Nanobody variants against a tetratricopeptide repeat protein

The target is a tetratricopeptide repeat protein: MRTPILIMTLSLAALTGSAGAQTFKEAQSLFNQGKWQEAAAAAAALNTSEGFALAAEATTAGAALSADSLKKALFLEAQEYADKAIEKNRDNAEAYFEKARAQGRLAQYSGILQSLGLAGDMKKNLEKALQLNPRLAGAYVALGLWHANLVSKGFVATQATGANKNNVVPNFKKAIELEPTNPTHRVEYVNAMLLLNPKDNRAFAVQQLQAAVNMGGTTFWQKRDVEAARTLLAKLR

The starting nanobody (VHH), numbered sequentially along its chain, is: QLQLVESGGGLVQAGGSMRLSCAASRNIVDYAAGWHRQAPGKQRELVAKIGVVTAIYADSVKGRFTISRDNTKNTVYLQMNSLKVEDTAVYYCAAYDLLTRETYWGQGTQVTVSS

Predicted complex (target, then binder):
């Protein structure tokens, strides 16, 4: 196996370049195409609350495409972008949602007490986002996942955080009501229900995954979620 | 007690190129990094900042300067091309701890661009 020293240097240089996007819409388009590094740079350069919130979203999503050794640092950077978005406009619901998303990811790199603190802060930020915009479908998905993940970890985590199994389904139903053609919400609903009980929810999962596959995705990220749904559906059948 | 040491500064003719290096005393993968500069009689200003992978530049250097990092060497670089007399300044390396929000500074390296 050859030593790719030249390839590493080239990759680093390619990752530092960015094309100038002049508007929020152009930065959003870059993100929807999967060009998350260009989107984050362009969105942050707008120096607006909505730009920093998009930069946070792009950075968090981009961690999925990045080396494991970079993921924690990317989530810390996403949290910083979300904090800048809040600083620019304390009433920006997207900013609190993106902060909660980064906090949920950072919990994976933290000890037990710090993880419980992050879980609590995540819930507070999601509730703030929904107070400011009660139609933010992604925040309902995140709350549903929040409850399901903590309940699945057992009594101590549930007691310490106030997670409740009965709050999983209503949150996902609300997200799907608000954005019925977004396949991601159905995929995450399946993930949550399988965390709670994989055997009892297998038939439900098959139906929801088939619906997600039939919808297809329009953005790079939705297409990734649909492919994940297709893979999981094959395993469950 | 992260320490940063700049190198690579000096005298260069206008239109020339120069590469600055900043060596960190320990791993900086969890840091953002940057280059700032201070011209005589002026305030210190941001030149370039690199997050984990994403770079941001001052308008005055876009297209001419490139910031990069090599985490295996704990080093941050600033490649400066098409240098102008106005780029004459002391250049400071900075590292920004994303968790604590503390900033660490190098001692600076002089860059002088002659006409």
């Amino acid at each position: 196996m050859r030593t790719p020293i030249l390839i590493m240097t080239l990759s680093l240089a390619a990752l530092t370049g960015s094309a100038g996007a002049q508007t929020f819409k152009e930065a959003q388009s870059l993100f929807n195409q999967g060009k998350w590094q260009e989107a984050a740079a362009a969105a942050a350069a707008l120096n607006t609350s909505e730009g920093f919130a998009l930069a946070a979203e792009a950075t968090t999503a981009g961690a999925a495409l990045s080396a494991d050794s970079l993921k924690k640092a990317l989530f810390l950077e996403a949290q910083e972008y979300a904090d800048k978005a809040i600083e620019k406009n304390r009433d920006n619901a997207e900013a609190y949602f993106e902060k909660a998303r980064a906090q949920g990811r950072l919990a994976q790199y933290s000890g037990i007490l710090q993880s419980l603190g992050l879980a609590g802060d995540m819930k507070k930020n999601l509730e703030k986002a929904l107070q400011l915009n009660p139609r933010l479908a992604g925040a309902y998905v995140a709350l549903g996942l929040w409850h399901a993940n903590l309940v699945s970890k057992g009594f101590v985590a549930t007691q310490a955080t106030g997670a409740n199994k009965n709050n999983v389904v209503p949150n996902f139903k609300k997200a799907i009501e608000l954005e019925p053609t977004n396949p991601t919400h159905r995929v995450e609903y399946v993930n949550a229900m399988l965390l709670l009980n994989p055997k009892d929810n297998r038939a439900f999962a098959v139906q929801q995954l088939q619906a997600a596959v039939n919808m297809g995705g329009t953005t790079f990220w939705q297409k990734r979620d649909v492919e994940a749904a297709r893979t999981l559906l094959a395993k469950l059948r | 007690q992260l320490q940063l040491v700049e190198s690579g500064g000096g005298l260069v003719q206008a239109g020339g190129s120069m590469r600055l290096s900043c060596a960190a005393s320990r791993n900086i993968v969890d840091y953002a990094a940057g280059w700032h500069r201070q011209a005589p009689g002026k305030q210190r200003e941001l030149v370039a900042k690199i997050g984990v992978v994403t770079a941001i530049y001052a308008d005055s250097v876009k297209g001419r300067f490139t910031i990069s990092r090599d985490n295996t060497k704990n080093t941050v670089y600033l490649q400066m091309n098409s240098l102008k007399v106005e780029d004459t300044a002391v250049y400071y390396c900075a590292a920004y701890d994303l968790l604590t929000r503390e900033t660490y500074w190098g001692q600076g390296t002089q860059v002088t661009v002659s006409s």

None of these binders has been made or assayed, so every structure and binding effect here is a prediction.

1. L98K is predicted to destabilize the complex relative to the starting design, which serves as the reference until a variant improves on it. Leu98, in the binder's CDR3, rests against Leu76 on a target helix. With lysine there, no reliable binding pose emerges, probably because a charged tip is a poor partner for that nonpolar surface.

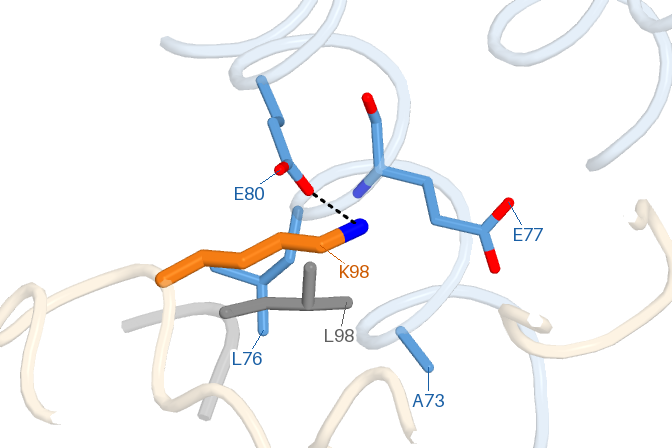
L98K with target Ala73, Leu76, Glu77 and Glu80, showing the old side chain in gray, the new one in orange and target residues in blue. The close-ups each come from a single predicted structure, whose polar contacts are dashed; the discussion ignores those that don't recur across predictions.

2. L98V is predicted to be damaging, so leucine stays. Valine is still hydrophobic, yet the binder can no longer be placed with confidence. Being shorter and branched near the backbone, it may fail to reach target Leu76.

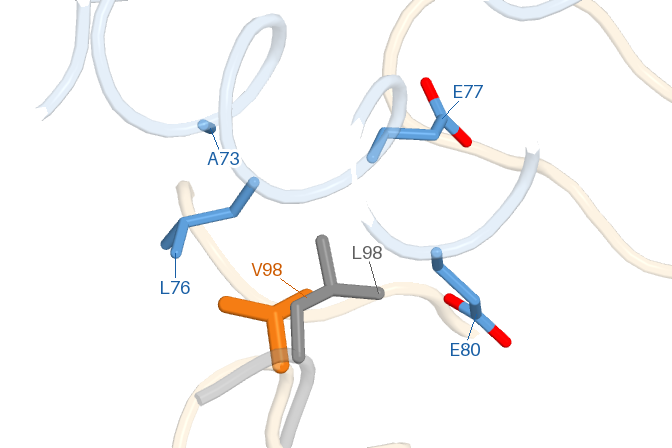
L98V, overlaid on the reference pose, with target Ala73, Leu76, Glu77 and Glu80.

3. I56P, in CDR2, is predicted to destabilize the complex and is dropped. Binder Ile56 has no steady contact with the target, so contacts do not explain why the pose becomes uncertain. Proline restricts the backbone and removes an amide hydrogen, which could distort the loop.

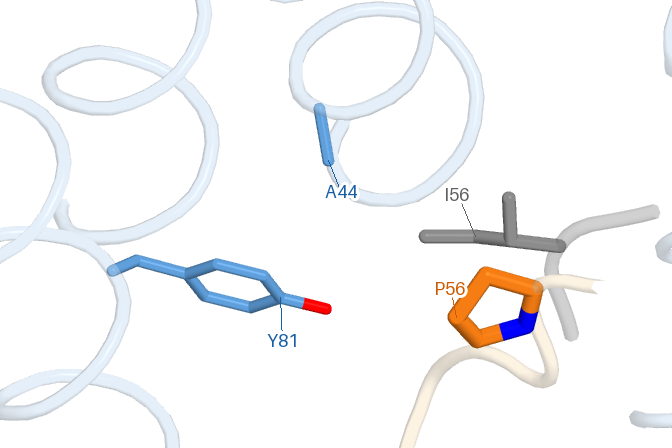
I56P with target Ala44 and Tyr81.

4. For G51N, also in CDR2, the predicted effect is damaging, and the reference stands. Binder Gly51 only grazes target Glu77, and the asparagine variant has no dependable pose. The loop may need glycine's small size or backbone freedom here.

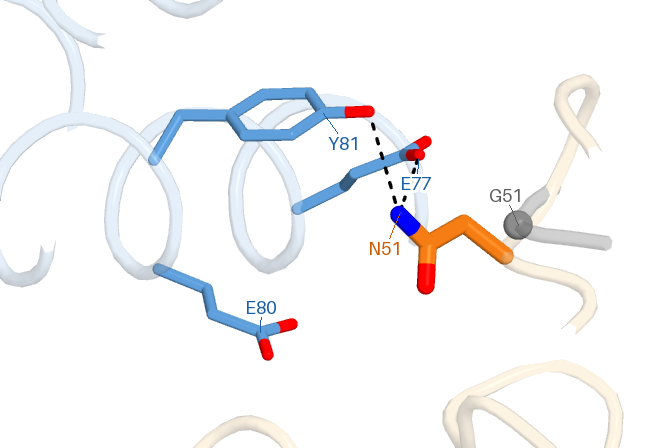
G51N with target Glu77, Glu80 and Tyr81.

5. I50T, Y57F and L98W together are predicted to destabilize the complex, and none is kept. In the reference, CDR2 residues Ile50 and Tyr57 make no lasting target contact, while Leu98 meets target Leu76. The variant's placement is uncertain. Tryptophan may be too bulky, but the CDR2 changes could also disturb the binder's own structure.

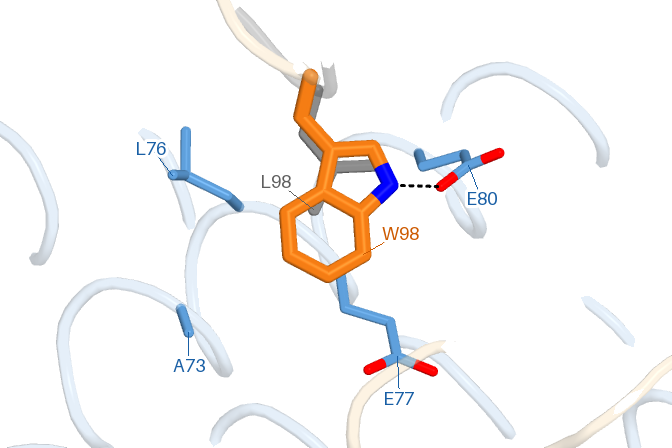
L98W with target Ala73, Leu76, Glu77 and Glu80.

6. V52W is predicted to be damaging and is discarded. Val52 in CDR2 nestles among target Leu70, Ala73 and Leu74 and makes a backbone hydrogen bond to Glu77. Tryptophan yields no convincing pose, which suggests that its large ring does not fit against this stretch of helix.

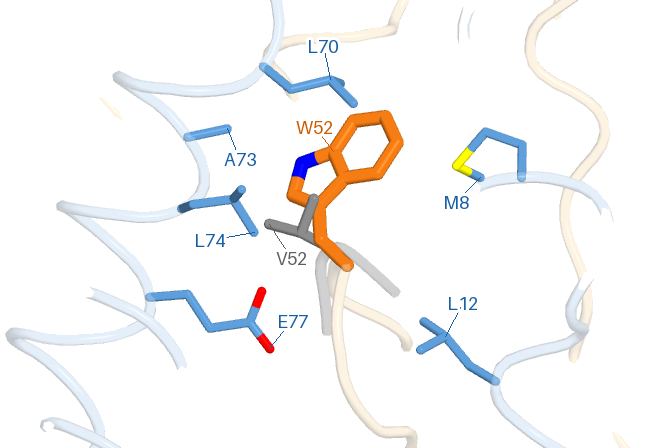
V52W with target Leu70, Ala73, Leu74 and Glu77, along with Met8 and Leu12.

7. With L98D, the complex is predicted to be destabilized, leaving the reference unchanged. The binder gives up its nonpolar partner for target Leu76 and finds no clear pose. Aspartate is short and charged, and target Glu77 and Glu80 may also repel it.

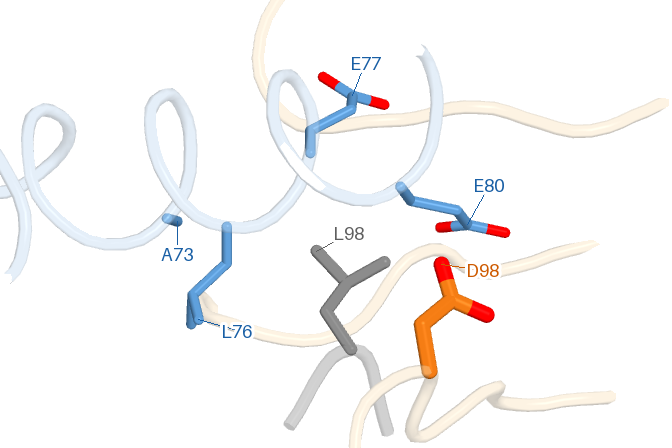
L98D, overlaid on the reference pose, with target Ala73, Leu76, Glu77 and Glu80.

8. V52N is predicted to be damaging, so valine remains. Asparagine is close to valine in size, but the binder's position again becomes unreliable. A likely reason is the cost of burying a polar amide against target Leu70, Ala73 and Leu74, whose side chains offer no hydrogen bonds.

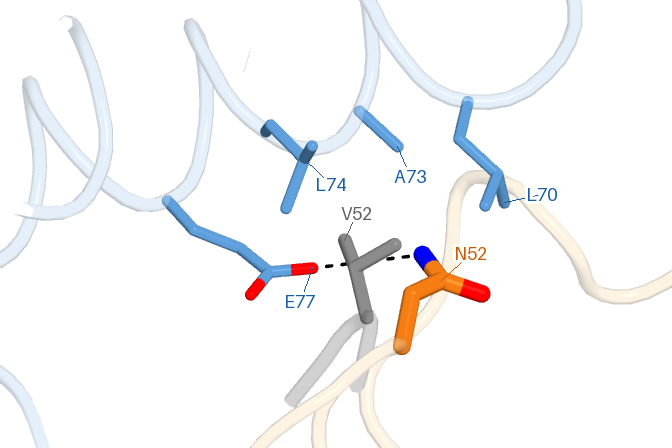
V52N with target Leu70, Ala73, Leu74 and Glu77.

9. D30Y, in CDR1, is predicted to stabilize the complex greatly, and this variant becomes the reference. Binder Asp30 only brushes target Lys72 and Ala73, whereas tyrosine lies against both and reaches Leu76. Its ring plausibly covers nonpolar surface that a small carboxylate cannot. Elsewhere, binder Val52 gains packing against target Glu77, and binder Tyr96 now presses on target Glu80 and hydrogen-bonds to it.

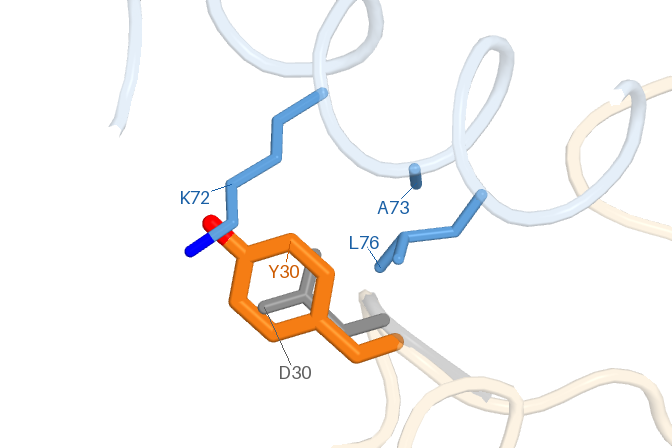
D30Y with target Lys72, Ala73 and Leu76.

10. I56V is predicted to be advantageous and joins the reference. Binder Ile56 by now skims target Ala41 and Ala44, while valine keeps only the faint Ala41 contact. The binder also shifts on the target, but these marginal contacts do not explain the gain.

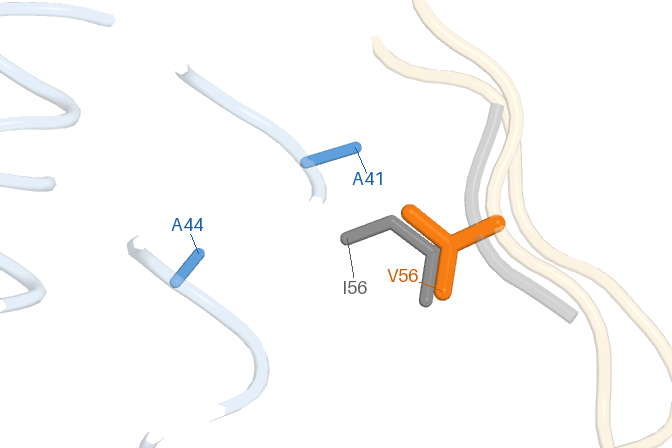
I56V with target Ala41 and Ala44.

11. Combining A55S, Y96W and R101L is predicted to be severely damaging, and the reference holds. In CDR3, Tyr96 hydrogen-bonds to target Glu80, and Arg101 forms salt bridges with Glu80 and Asp83. Neither replacement keeps a steady contact, the pose moves, and binder Ser55 adds only a light touch on target Ala41. Losing both partners for the acidic patch is the likely cause, though the changes are not separated.

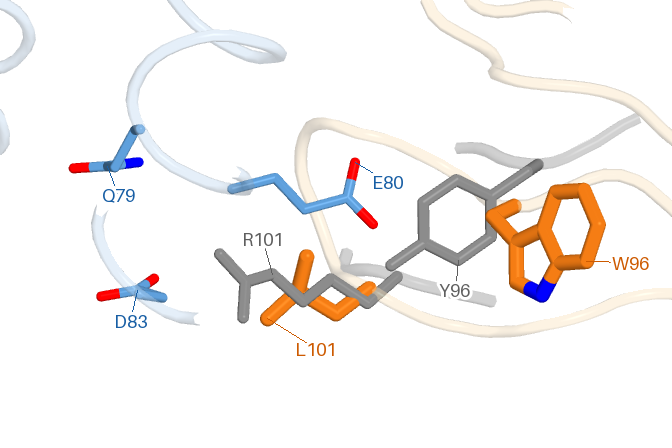
Y96W and R101L with target Gln79, Glu80 and Asp83.

12. V29F, Y30D and V52R are predicted to destabilize the complex sharply, and all are dropped. No trustworthy pose remains. Binder Asp30 gives up the ring that covers target Lys72 and Ala73, and Arg52 brings a long, charged side chain to the nonpolar patch around target Leu70 and Leu74. Phe29 adds bulk where valine just grazes target Ser69, Leu70 and Ala73. Any of these could contribute.

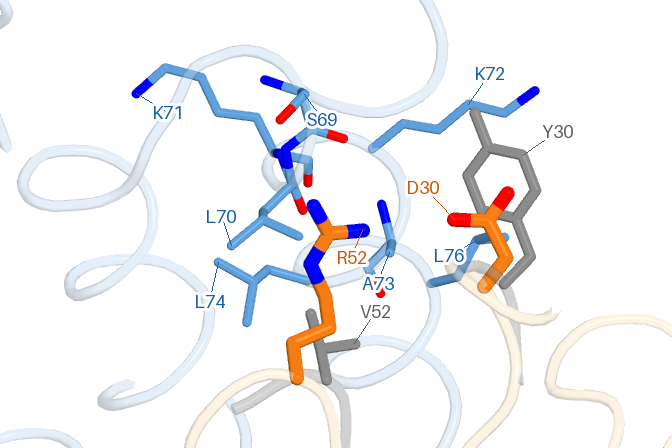
V52R and Y30D, overlaid on the reference pose, with target residues including Leu70, Lys72, Ala73 and Leu74.

13. Y96R alone is predicted to be tolerated, with no clear gain, so the reference keeps tyrosine. Arginine still lies against target Glu80 and replaces the hydrogen bond with a salt bridge. However, the pose shifts and binder Arg101 loses its own bridge to Glu80, so the two effects may cancel.

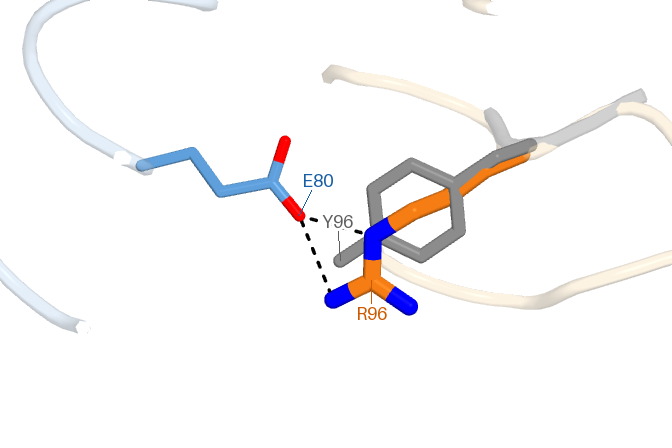
Y96R with target Glu80.

14. A33L, T54V and Y96R together are predicted to stabilize the complex, and all three enter the reference. Binder Thr54 only skims target Trp36, Gln37 and Ala41, while Val54 settles against the latter two in a shifted pose. Arg96 again bridges to target Glu80 at Arg101's expense, and sits near the like charge of target Lys84. Binder position 33 has no steady contact before or after. Since Y96R alone is neutral, trading threonine's hydroxyl for a methyl is a plausible source of the gain, but Leu33 or a joint effect cannot be excluded.

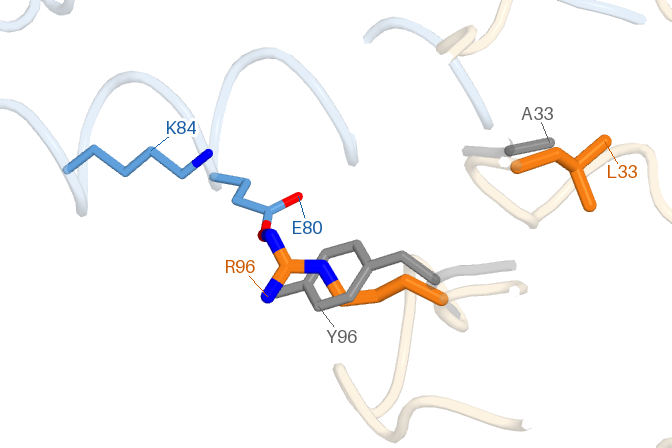
Y96R and A33L with target Glu80 and Lys84.

15. The set A55P, L99R and T103N is predicted to be advantageous and is carried forward. Binder positions 55 and 103 have no lasting target contact in either form, and Arg99 touches target Leu76 more lightly than Leu99 does. The contacts do not account for the improvement, and no single change can be credited.

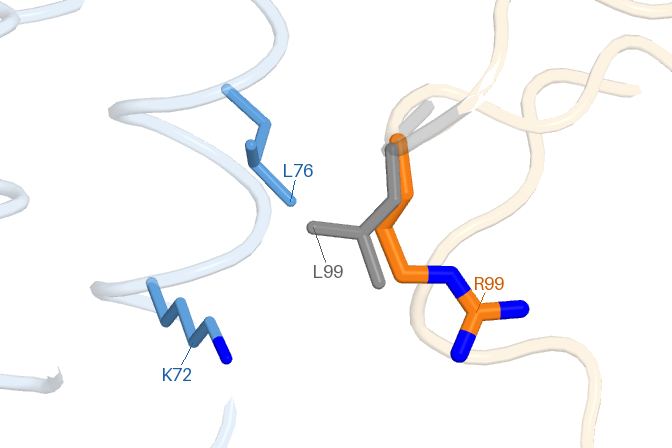
L99R with target Lys72 and Leu76.

16. V29F, R96N and L98A are predicted to be highly damaging, so none is adopted. The variant has no well-defined pose. Asparagine cannot reproduce the salt bridge from binder Arg96 to target Glu80, and alanine removes most of the side chain that meets target Leu76 and Glu77. Phe29 may also crowd target Ser69 and Leu70, but each change's share is unknown.

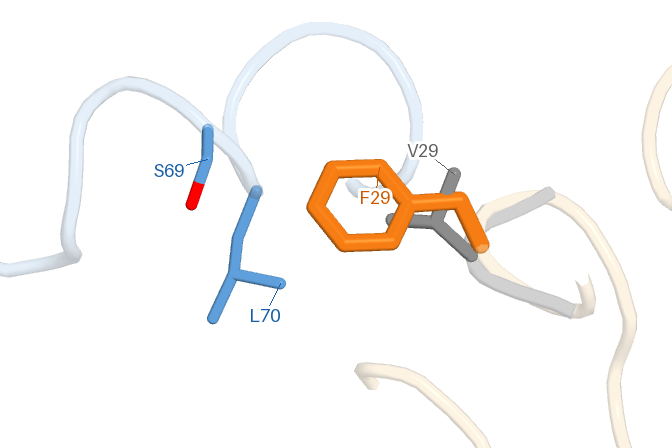
V29F, overlaid on the reference pose, with target Ser69 and Leu70.

17. Y30Q, G51Y and R101K are predicted to destabilize the complex strongly and are not kept. Binder Gln30 meets target Leu76 instead of Lys72 and Ala73, Tyr51 lies against target Glu77 and Tyr81, and Lys101 bridges to target Glu80 and Asp83. Meanwhile, binder Val52 loses its packing with target Leu70, as does Val54 with Gln37. The new contacts apparently cannot make up for the missing ring at position 30 and a less well seated CDR2.

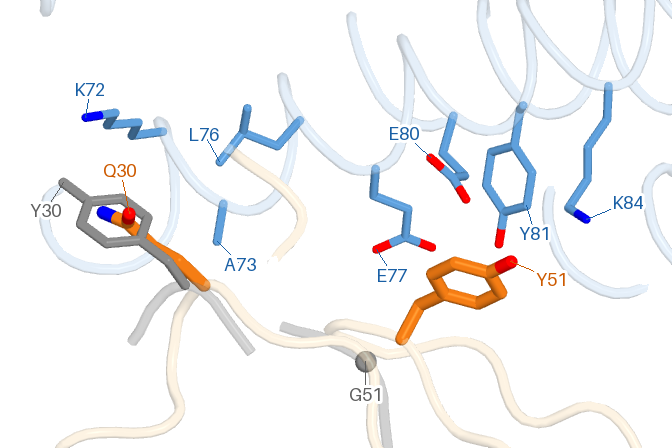
Y30Q and G51Y with target residues including Lys72, Ala73, Leu76, Glu77 and Tyr81.

The best design overall is variant 15, which carries D30Y, A33L, T54V, A55P, I56V, Y96R, L99R and T103N. Its interface is modelled with confidence, and its complex is predicted to be far more stable than the starting one.

Its sequence is: QLQLVESGGGLVQAGGSMRLSCAASRNIVYYALGWHRQAPGKQRELVAKIGVVVPVYADSVKGRFTISRDNTKNTVYLQMNSLKVEDTAVYYCAARDLRTRENYWGQGTQVTVSS

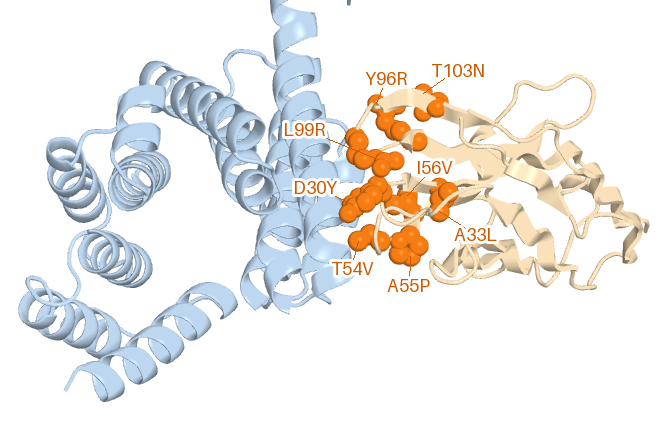
The final complex, with the target in pale blue, the binder in pale orange and side chains that differ from the start as orange spheres.

Against this target, the predictions favor a binder that covers the helix face from Leu70 to Glu77 with well-fitted, largely nonpolar side chains. Tyrosine at binder position 30, over target Lys72 and Ala73, gives the largest predicted gain from a single change. Binder position 52 favors valine against target Leu70, Ala73 and Leu74, with a backbone hydrogen bond to Glu77, and position 98 favors leucine against target Leu76 and Glu77.

Around that core, binder Val53 and Val54 supply compact nonpolar contacts to target Trp36, Gln37 and Ala41. Target Glu80 and Asp83 favor positive charges or hydrogen-bond donors, supplied by arginine at binder position 101 and either arginine or tyrosine at 96.

The predictions argue against charged or shorter side chains at binder position 98, bulky or polar ones at 52, aspartate at 30, proline at 56 and larger residues in place of Gly51. They also disfavor the combination that leaves the acidic patch without its two CDR3 partners.